# Side-chain changes in a minibinder against a DUF4303 protein

A helical tyrosine, grouped with a phenylalanine and a methionine from the strands, marked the site on the DUF4303 domain-containing protein studied here. Prolines, cysteines and acidic side chains filled out the surface facing a 66-residue helical minibinder. All structures and outcomes below were computed, and none was measured in a laboratory.

Target sequence: MKPTQEIEALTAEIADVARTSFRTLFENGERYYYCTLFTTGEGHAPSISAWSWEALEREAARQGEESDTPESTIAELIKWSYADSPYCCFRDENFDDVKQLFMERPSIAELEADEWNREFDSRLKAMELAMKRLDDEGIFALNQPRESVCVLVEVMPPDEINTEIALRLNQAESPAMQAWLAEAAE

Starting binder: SEELERRVQEVIEELKELAPNLTSDELIYLIEEKSEELVAGIPDKKLQARKRGEVFMEIFEAIFNN

Computed backbone of the complex, before any changes:
């Protein structure tokens, strides 16, 4: 299979599962400002995370009951954290087939450095294109204006490529993107 | 293996004790480091890379997704 066909196949599988997961999550009617696919530094199969304004308020209040830290300070600390969200890894069992596809791809141990860099970039591109496909379908505008949402692909631990992808997936002047650039990209 | 899983559980407990004193980013970096250490002894490098990802996500979910 040609490399372009492999990326398209991977994109389609990621998009199908991510579509199901995000649509299920969005049925709660909450207003989202952050929706992401996140992966490891080796580009293992992604998981989703998200934040709504309602979830942020609830989680900051919950943590505030157990801490001397003011709720507003807690909210600022967790606002852009895929890991701290109550929606982290939402419906991750839906990704089982995607996990199988990623396991079938050549590993870092099997490839020369240049080949691995291309493989890693291809994996991230498939994730980016999957989120773009969902965006083109109107998924991130269901509960709120699209410009109120950051749509992301993130490597964990944090990496500069996250900002590069963010700028391709979002209009730079959108309010959500401006907030993310000022608060998270630091 | 059963030995690997035992060690993974020990790391999870260790990291849970450290978590109140670390930022989420610091915790994620530590999870990455521990995952590499835990699987380093696996001689099959393809299996090692797969287990590294599986172990990382197991620890990550145990720490963040209760």
């Amino acid at each position: 299979m040609k490399p372009t066909q492999e990326i398209e196949a991977l994109t389609a599988e990621i998009a199908d599962v991510a579509r199901t997961s995000f649509r299920t999550l969005f049925e709660n009617g909450e207003r989202y400002y952050y929706c992401t696919l996140f992966t490891t530094g080796e580009g293992h199969a992604p998981s989703i995370s998200a934040w709504s304004w309602e979830a942020l308020e609830r989680e900051a209040a919950r943590q505030g009951e157990e801490s001397d830290t003011p709720e507003s300070t807690i909210a600022e600390l967790i606002k852009w954290s895929y890991a701290d969200s109550p929606y982290c890894c939402f419906r991750d069992e839906n990704f089982d087939d995607v996990k199988q596809l990623f396991m079938e791809r050549p590993s870092i141990a099997e490839l020369e450095a240049d080949e691995w860099n291309r493989e890693f970039d291809s994996r991230l591109k498939a994730m980016e294109l999957a989120m773009k496909r969902l965006d083109d379908e109107g998924i991130f505008a269901l509960n709120q204006p699209r410009e109120s949402v950051c749509v992301l692909v993130e490597v964990m631990p944090p990496d500069e490529i996250n900002t590069e992808i963010a700028l391709r997936l979002n209009q730079a002047e959108s309010p959500a993107m401006q907030a993310w650039l000022a608060e998270a990209a630091e | 293996s059963e030995e690997l899983e035992r060690r993974v559980q020990e790391v999870i407990e260790e990291l849970k004790e450290l978590a109140p004193n670390l930022t989420s980013d610091e915790l994620i970096y530590l999870i990455e480091e521990k995952s590499e250490e835990l699987v380093a002894g696996i001689p099959d490098k393809k299996l090692q890379a797969r287990k590294r990802g599986e172990v990382f996500m197991e620890i990550f979910e145990a720490i963040f997704n209760n």

The binder met the target through its second and third helices. Each design in this ranked series made one change to the parent, meaning the best design up to that point.

## E61K

Glu61, on the binder's third helix, lay close to the like charge of the target's Asp92. Given E61K, the model expected improved binding, and this design became the parent. Lys61 formed a salt bridge with Asp92 and rested against the target's Cys89. Turning repulsion into attraction probably outweighed the cost of approaching the target's positive Lys99.

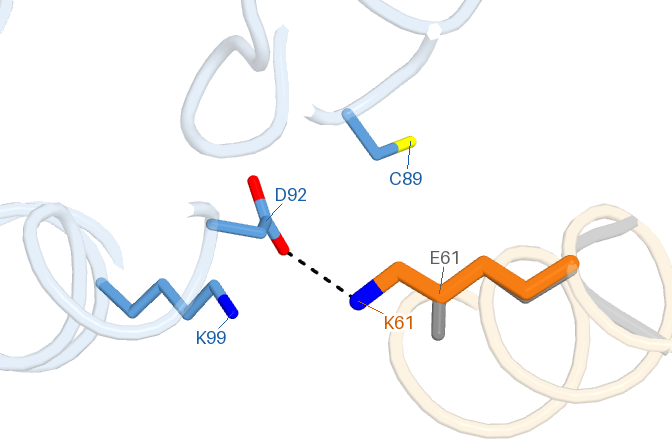
E61K beside target Cys89, Asp92 and Lys99, with the old side chain in gray, the new one in orange and target residues in blue. Dashes in these pictures mark polar contacts in a single prediction; only those that persist from model to model count as bonds in the text.

## F64Y

F64Y added a hydroxyl to the binder's Phe64, a third-helix ring lying against the target's Ala83. With this change, the binder was expected to bind far less tightly, and the parent stood. Tyr64 still met Ala83, while the binder's Arg50 lost contact with the target's Met103. Partly burying a hydroxyl may have been costly, but the contacts did not explain so large a decline.

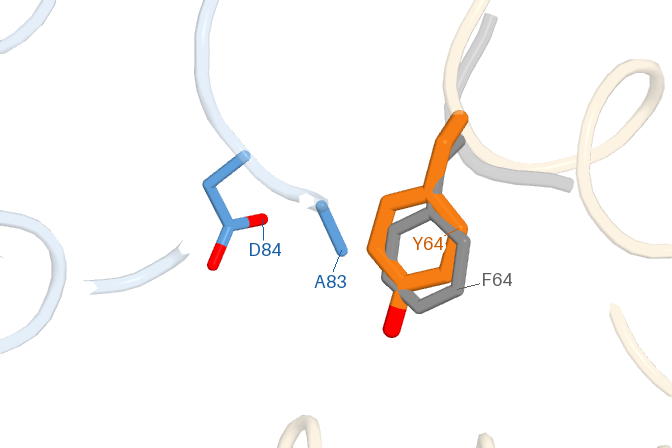
F64Y with target Ala83 and Asp84.

## F56L

Phe56, in the middle of the binder's third helix, touched the target's Thr40 and Met156. The F56L variant was predicted to bind better and was carried forward. Leu56 retained only Thr40, but the binder's Glu32 now reached the target's Pro157. The smaller side chain may have let the second helix settle closer to the target.

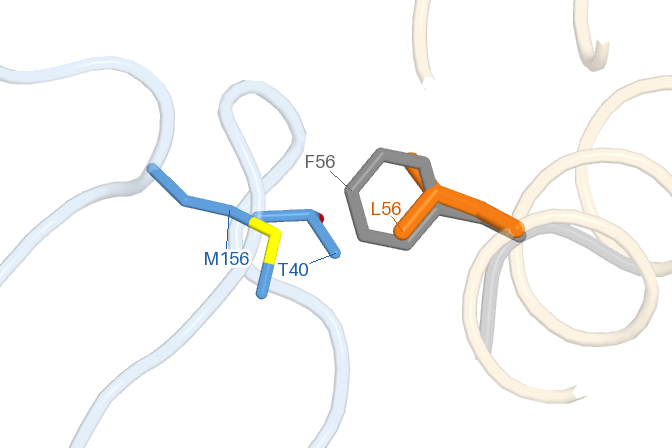
F56L with target Thr40 and Met156.

## F60I

The binder's Phe60 projected from the third helix among the target's Phe38, Tyr82, Ala83, Cys88 and Met156. In this binder, F60I greatly reduced predicted binding and was discarded. The complex could no longer be modelled with confidence, leaving no new contacts to interpret. Isoleucine, though hydrophobic, presumably lacked the reach and flat face that suited this pocket.

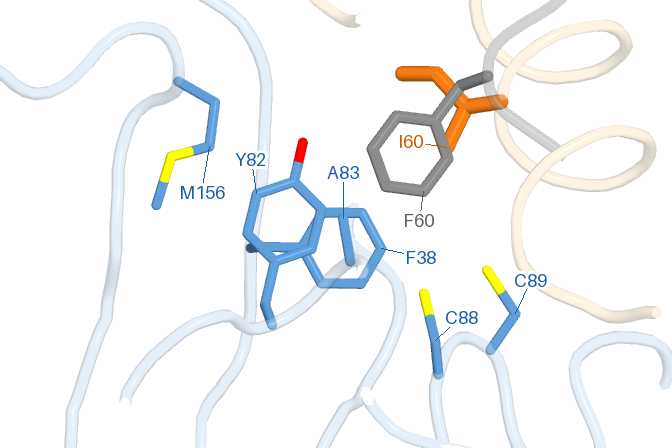
F60I with target Phe38, Tyr82, Ala83, Cys88, Cys89 and Met156.

## K46W

Lys46, early in the binder's third helix, lay against the target's Glu110 and formed a salt bridge with it. Given K46W, the model expected diminished binding, so lysine stayed. Trp46 still touched Glu110 but could not pair with its charge. Either the lost charge or the bulky ring could have been responsible, and this design alone could not separate them.

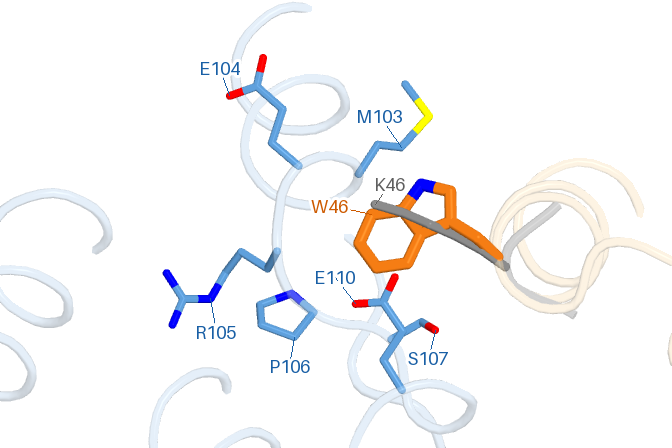
K46W with nearby target residues, including Met103, Ser107 and Glu110.

## N65Y

Asn65, at the end of the binder's third helix, had initially made a hydrogen bond to the backbone of the target's Cys88, but in the parent it only grazed Cys88 and Cys89. With N65Y, the binder was expected to bind less tightly, and the change was dropped. Tyr65 made fuller contact with both cysteines, so lost packing was no explanation. Its long ring may have been awkward to accommodate against this loop.

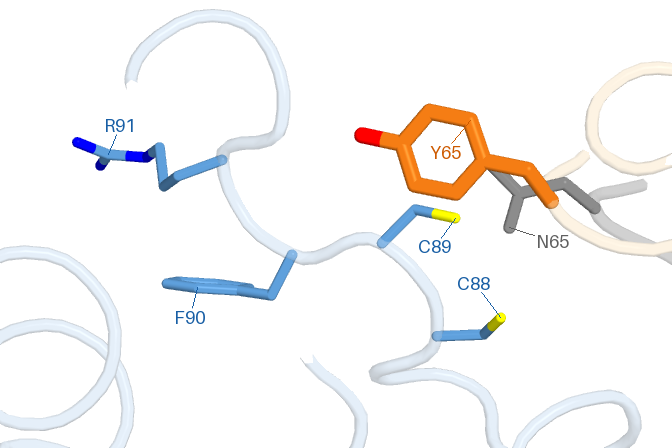
N65Y with target Cys88, Cys89, Phe90 and Arg91.

## R52K

Arg52, on the binder's third helix, formed a salt bridge with Glu42 in a target loop. The R52K variant brought no clear gain or loss in predicted binding, and the parent was retained. Lys52 preserved the bridge, and the binder's Tyr29 gained a contact with the target's Pro158. Either positive side chain appeared able to serve Glu42.

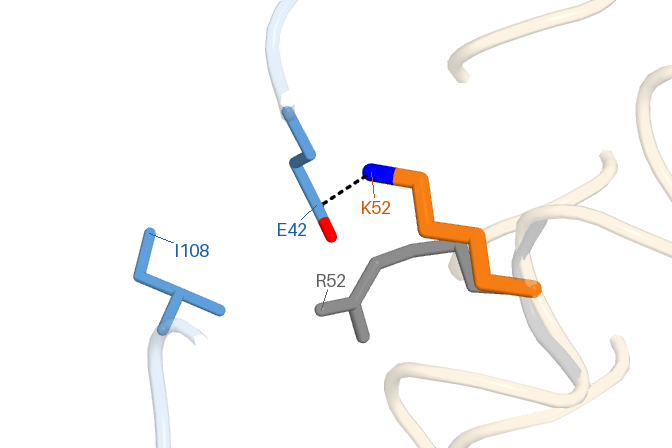
R52K with target Glu42 and Ile108.

## K46H

K46H put histidine in place of the binder lysine that touched and paired with the target's Glu110. In this binder, the change left predicted binding essentially unaltered and was not adopted. His46 stayed against Glu110 without a salt bridge. The bridge therefore seemed dispensable, which made size or shape the likelier cause of tryptophan's poorer result.

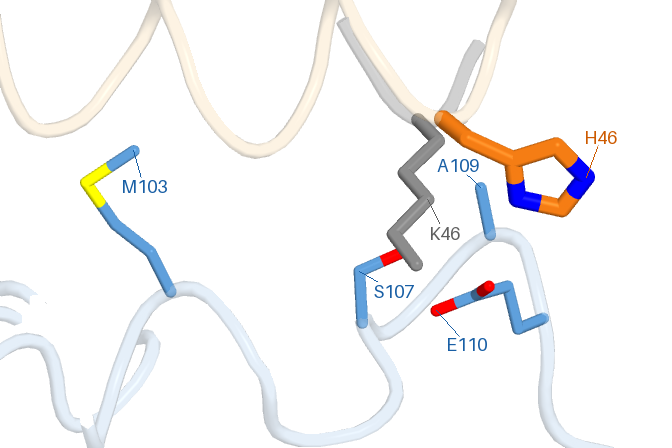
K46H with target Met103, Ser107, Ala109 and Glu110.

## N65V

The parent's Asn65 still only brushed the target's Cys88 and Cys89. Given N65V, the model expected improved binding, and valine joined Lys61 and Leu56 in a new parent. Val65 nestled against both cysteines. Because tyrosine had reached the same residues and fared worse, the benefit probably came from the fit of a compact, nonpolar side chain.

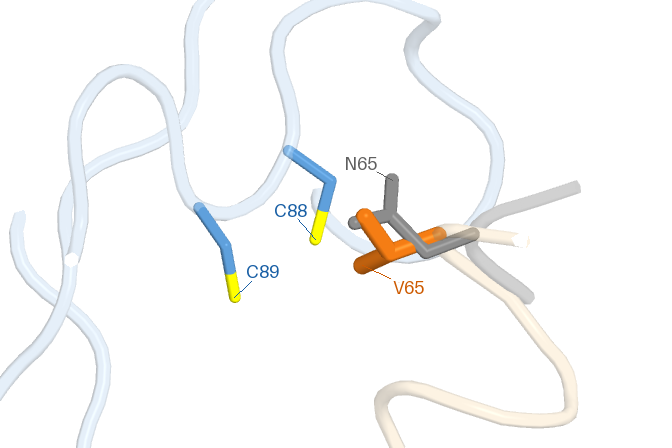
N65V with target Cys88 and Cys89.

## D25N

Asp25, on the binder's second helix, leaned on Pro158 in a target loop. With D25N, the binder was expected to bind about as tightly, and aspartate remained. Asn25 made the same contact with a similar shape and no charge, suggesting that the negative charge mattered little here.

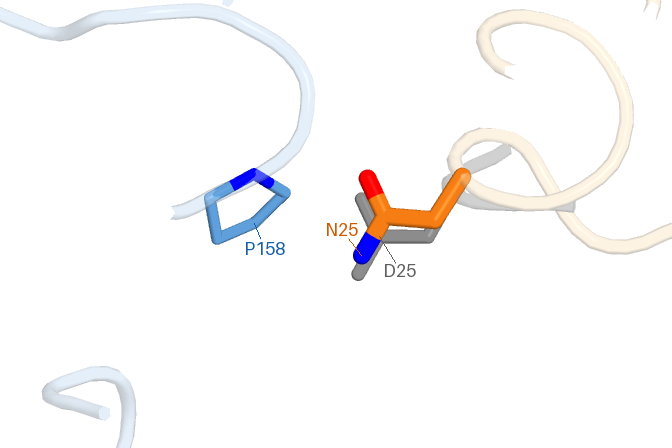
D25N with target Pro158.

## G53L

Gly53, on the binder's third helix, made only glancing contact with the target's His44. The G53L variant was predicted to bind worse and was set aside. Leu53 pressed against His44, while the binder's Leu56 lost touch with the target's Thr40. A side chain where there had been none may have propped the helix away from this loop.

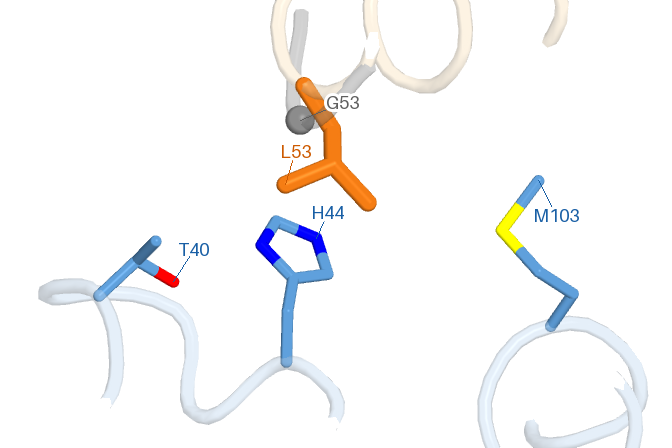
G53L with target Thr40, His44 and Met103.

## F60W

F60W enlarged the binder ring that sat among the target's Phe38, Tyr82, Ala83, Cys88 and Met156. In this binder, the change sharply reduced predicted binding, and Phe60 was kept. No reliable arrangement of the two proteins emerged. Aromatic character alone seemed insufficient, perhaps because the pocket could not house the wider indole.

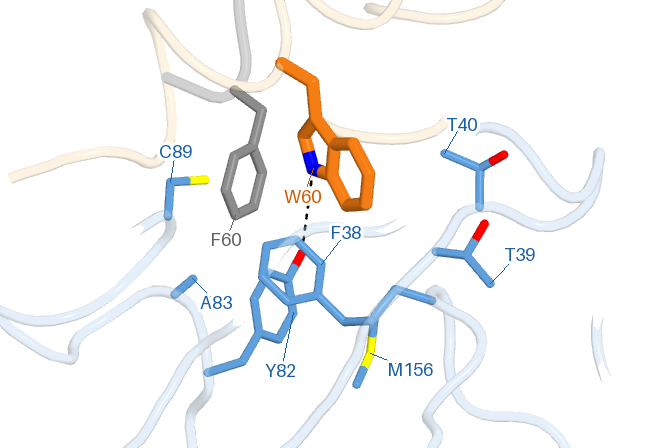
F60W with target Phe38, Thr39, Thr40, Tyr82, Ala83, Cys89 and Met156.

## D25R

D25R reversed the charge of the binder's Asp25, which rested on the target's Pro158. Given this change, the model expected much the same binding, so the parent stood. Arg25 kept the proline contact and added a salt bridge to the target's Glu186. Such a pair may earn little when water competes for both charges and a flexible side chain must be held still.

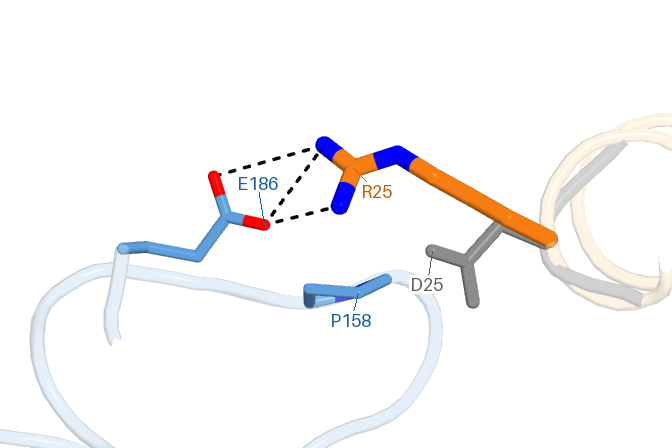
D25R with target Pro158 and Glu186.

## K51Q

Lys51, on the binder's third helix, had no lasting contact with the target. With K51Q, the binder was expected to bind roughly as tightly, and the change was not carried forward. Gln51 found no regular partner either, consistent with a position outside the interface.

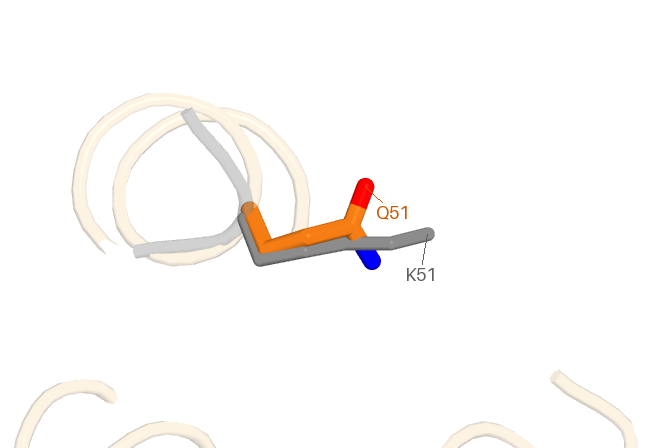
K51Q, with no target residue near enough to be drawn.

## F60V

F60V placed valine where the binder's phenyl ring had met the target's Phe38, Tyr82, Ala83, Cys88 and Met156. The variant was predicted to bind far worse and was rejected. Again the model could not place the binder with confidence. With two smaller branched residues and a larger aromatic one all faring badly, the pocket appeared to select for both the size and the shape of phenylalanine.

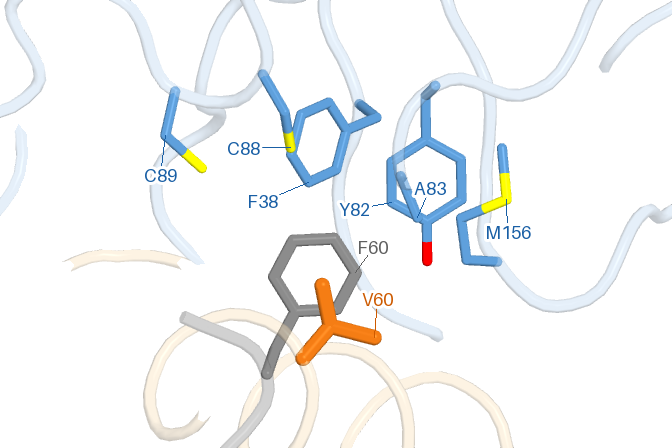
F60V with target Phe38, Tyr82, Ala83, Cys88, Cys89 and Met156.

## G53T

G53T introduced a small polar side chain where the binder's Gly53 skimmed the target's His44. In this binder, the change reduced predicted binding, and glycine stayed. Thr53 lay against His44, and the binder's Asp25 came near the like charge of the target's Glu186. Since leucine had also fared worse, crowding at His44 was the simplest shared explanation.

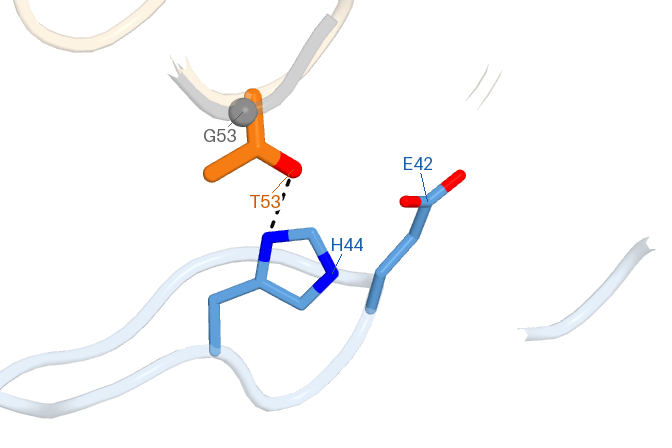
G53T with target Glu42 and His44.

## The design combining E61K, F56L and N65V

The best design of the series carried E61K, F56L and N65V. It was predicted to bind far better than the starting binder, and its interface was modelled with confidence.

Final binder: SEELERRVQEVIEELKELAPNLTSDELIYLIEEKSEELVAGIPDKKLQARKRGEVLMEIFKAIFVN

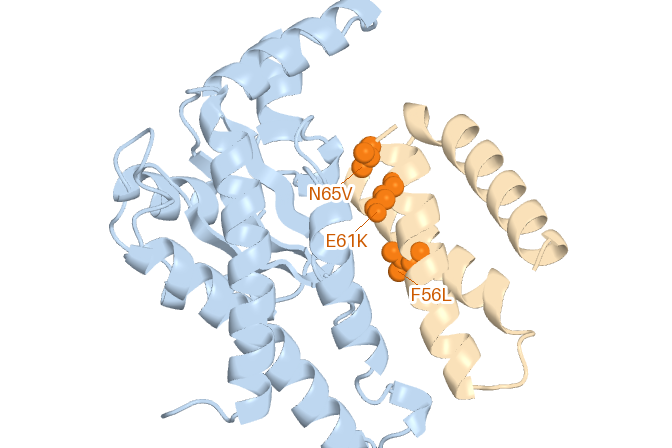
The whole final complex, with the target in pale blue, the binder in pale orange and the side chains that differ from the start as orange spheres.

## What the predictions favored

The predictions favored a closely fitted nonpolar face on the binder's third helix. At its center, Phe60 occupied the pocket formed by the target's Phe38, Tyr82, Ala83, Cys88 and Met156. Around it, the preferred binder residues were phenylalanine over tyrosine at 64, leucine over phenylalanine at 56, compact valine at 65 beside the target's cysteines, and glycine at 53 opposite the target's His44.

Charge counted most clearly at binder position 61, where lysine was preferred to glutamate opposite the target's Asp92. Elsewhere the binder had more latitude, accepting arginine or lysine at 52, lysine or histidine at 46, lysine or glutamine at 51, and aspartate, asparagine or arginine at 25. The second helix supplied a hydrogen bond from Ser24 to the target's Asp84 and set Ile28, Tyr29 and Glu32 against the target's Pro157, although these positions were never varied.

The predictions argued against replacing Phe60, adding a hydroxyl at 64, facing the target's Asp92 with an acid, crowding position 53, or placing tryptophan at 46 or tyrosine at 65. An added contact did not reliably improve modelled binding, which seemed to depend more on how well each side chain fitted the available space.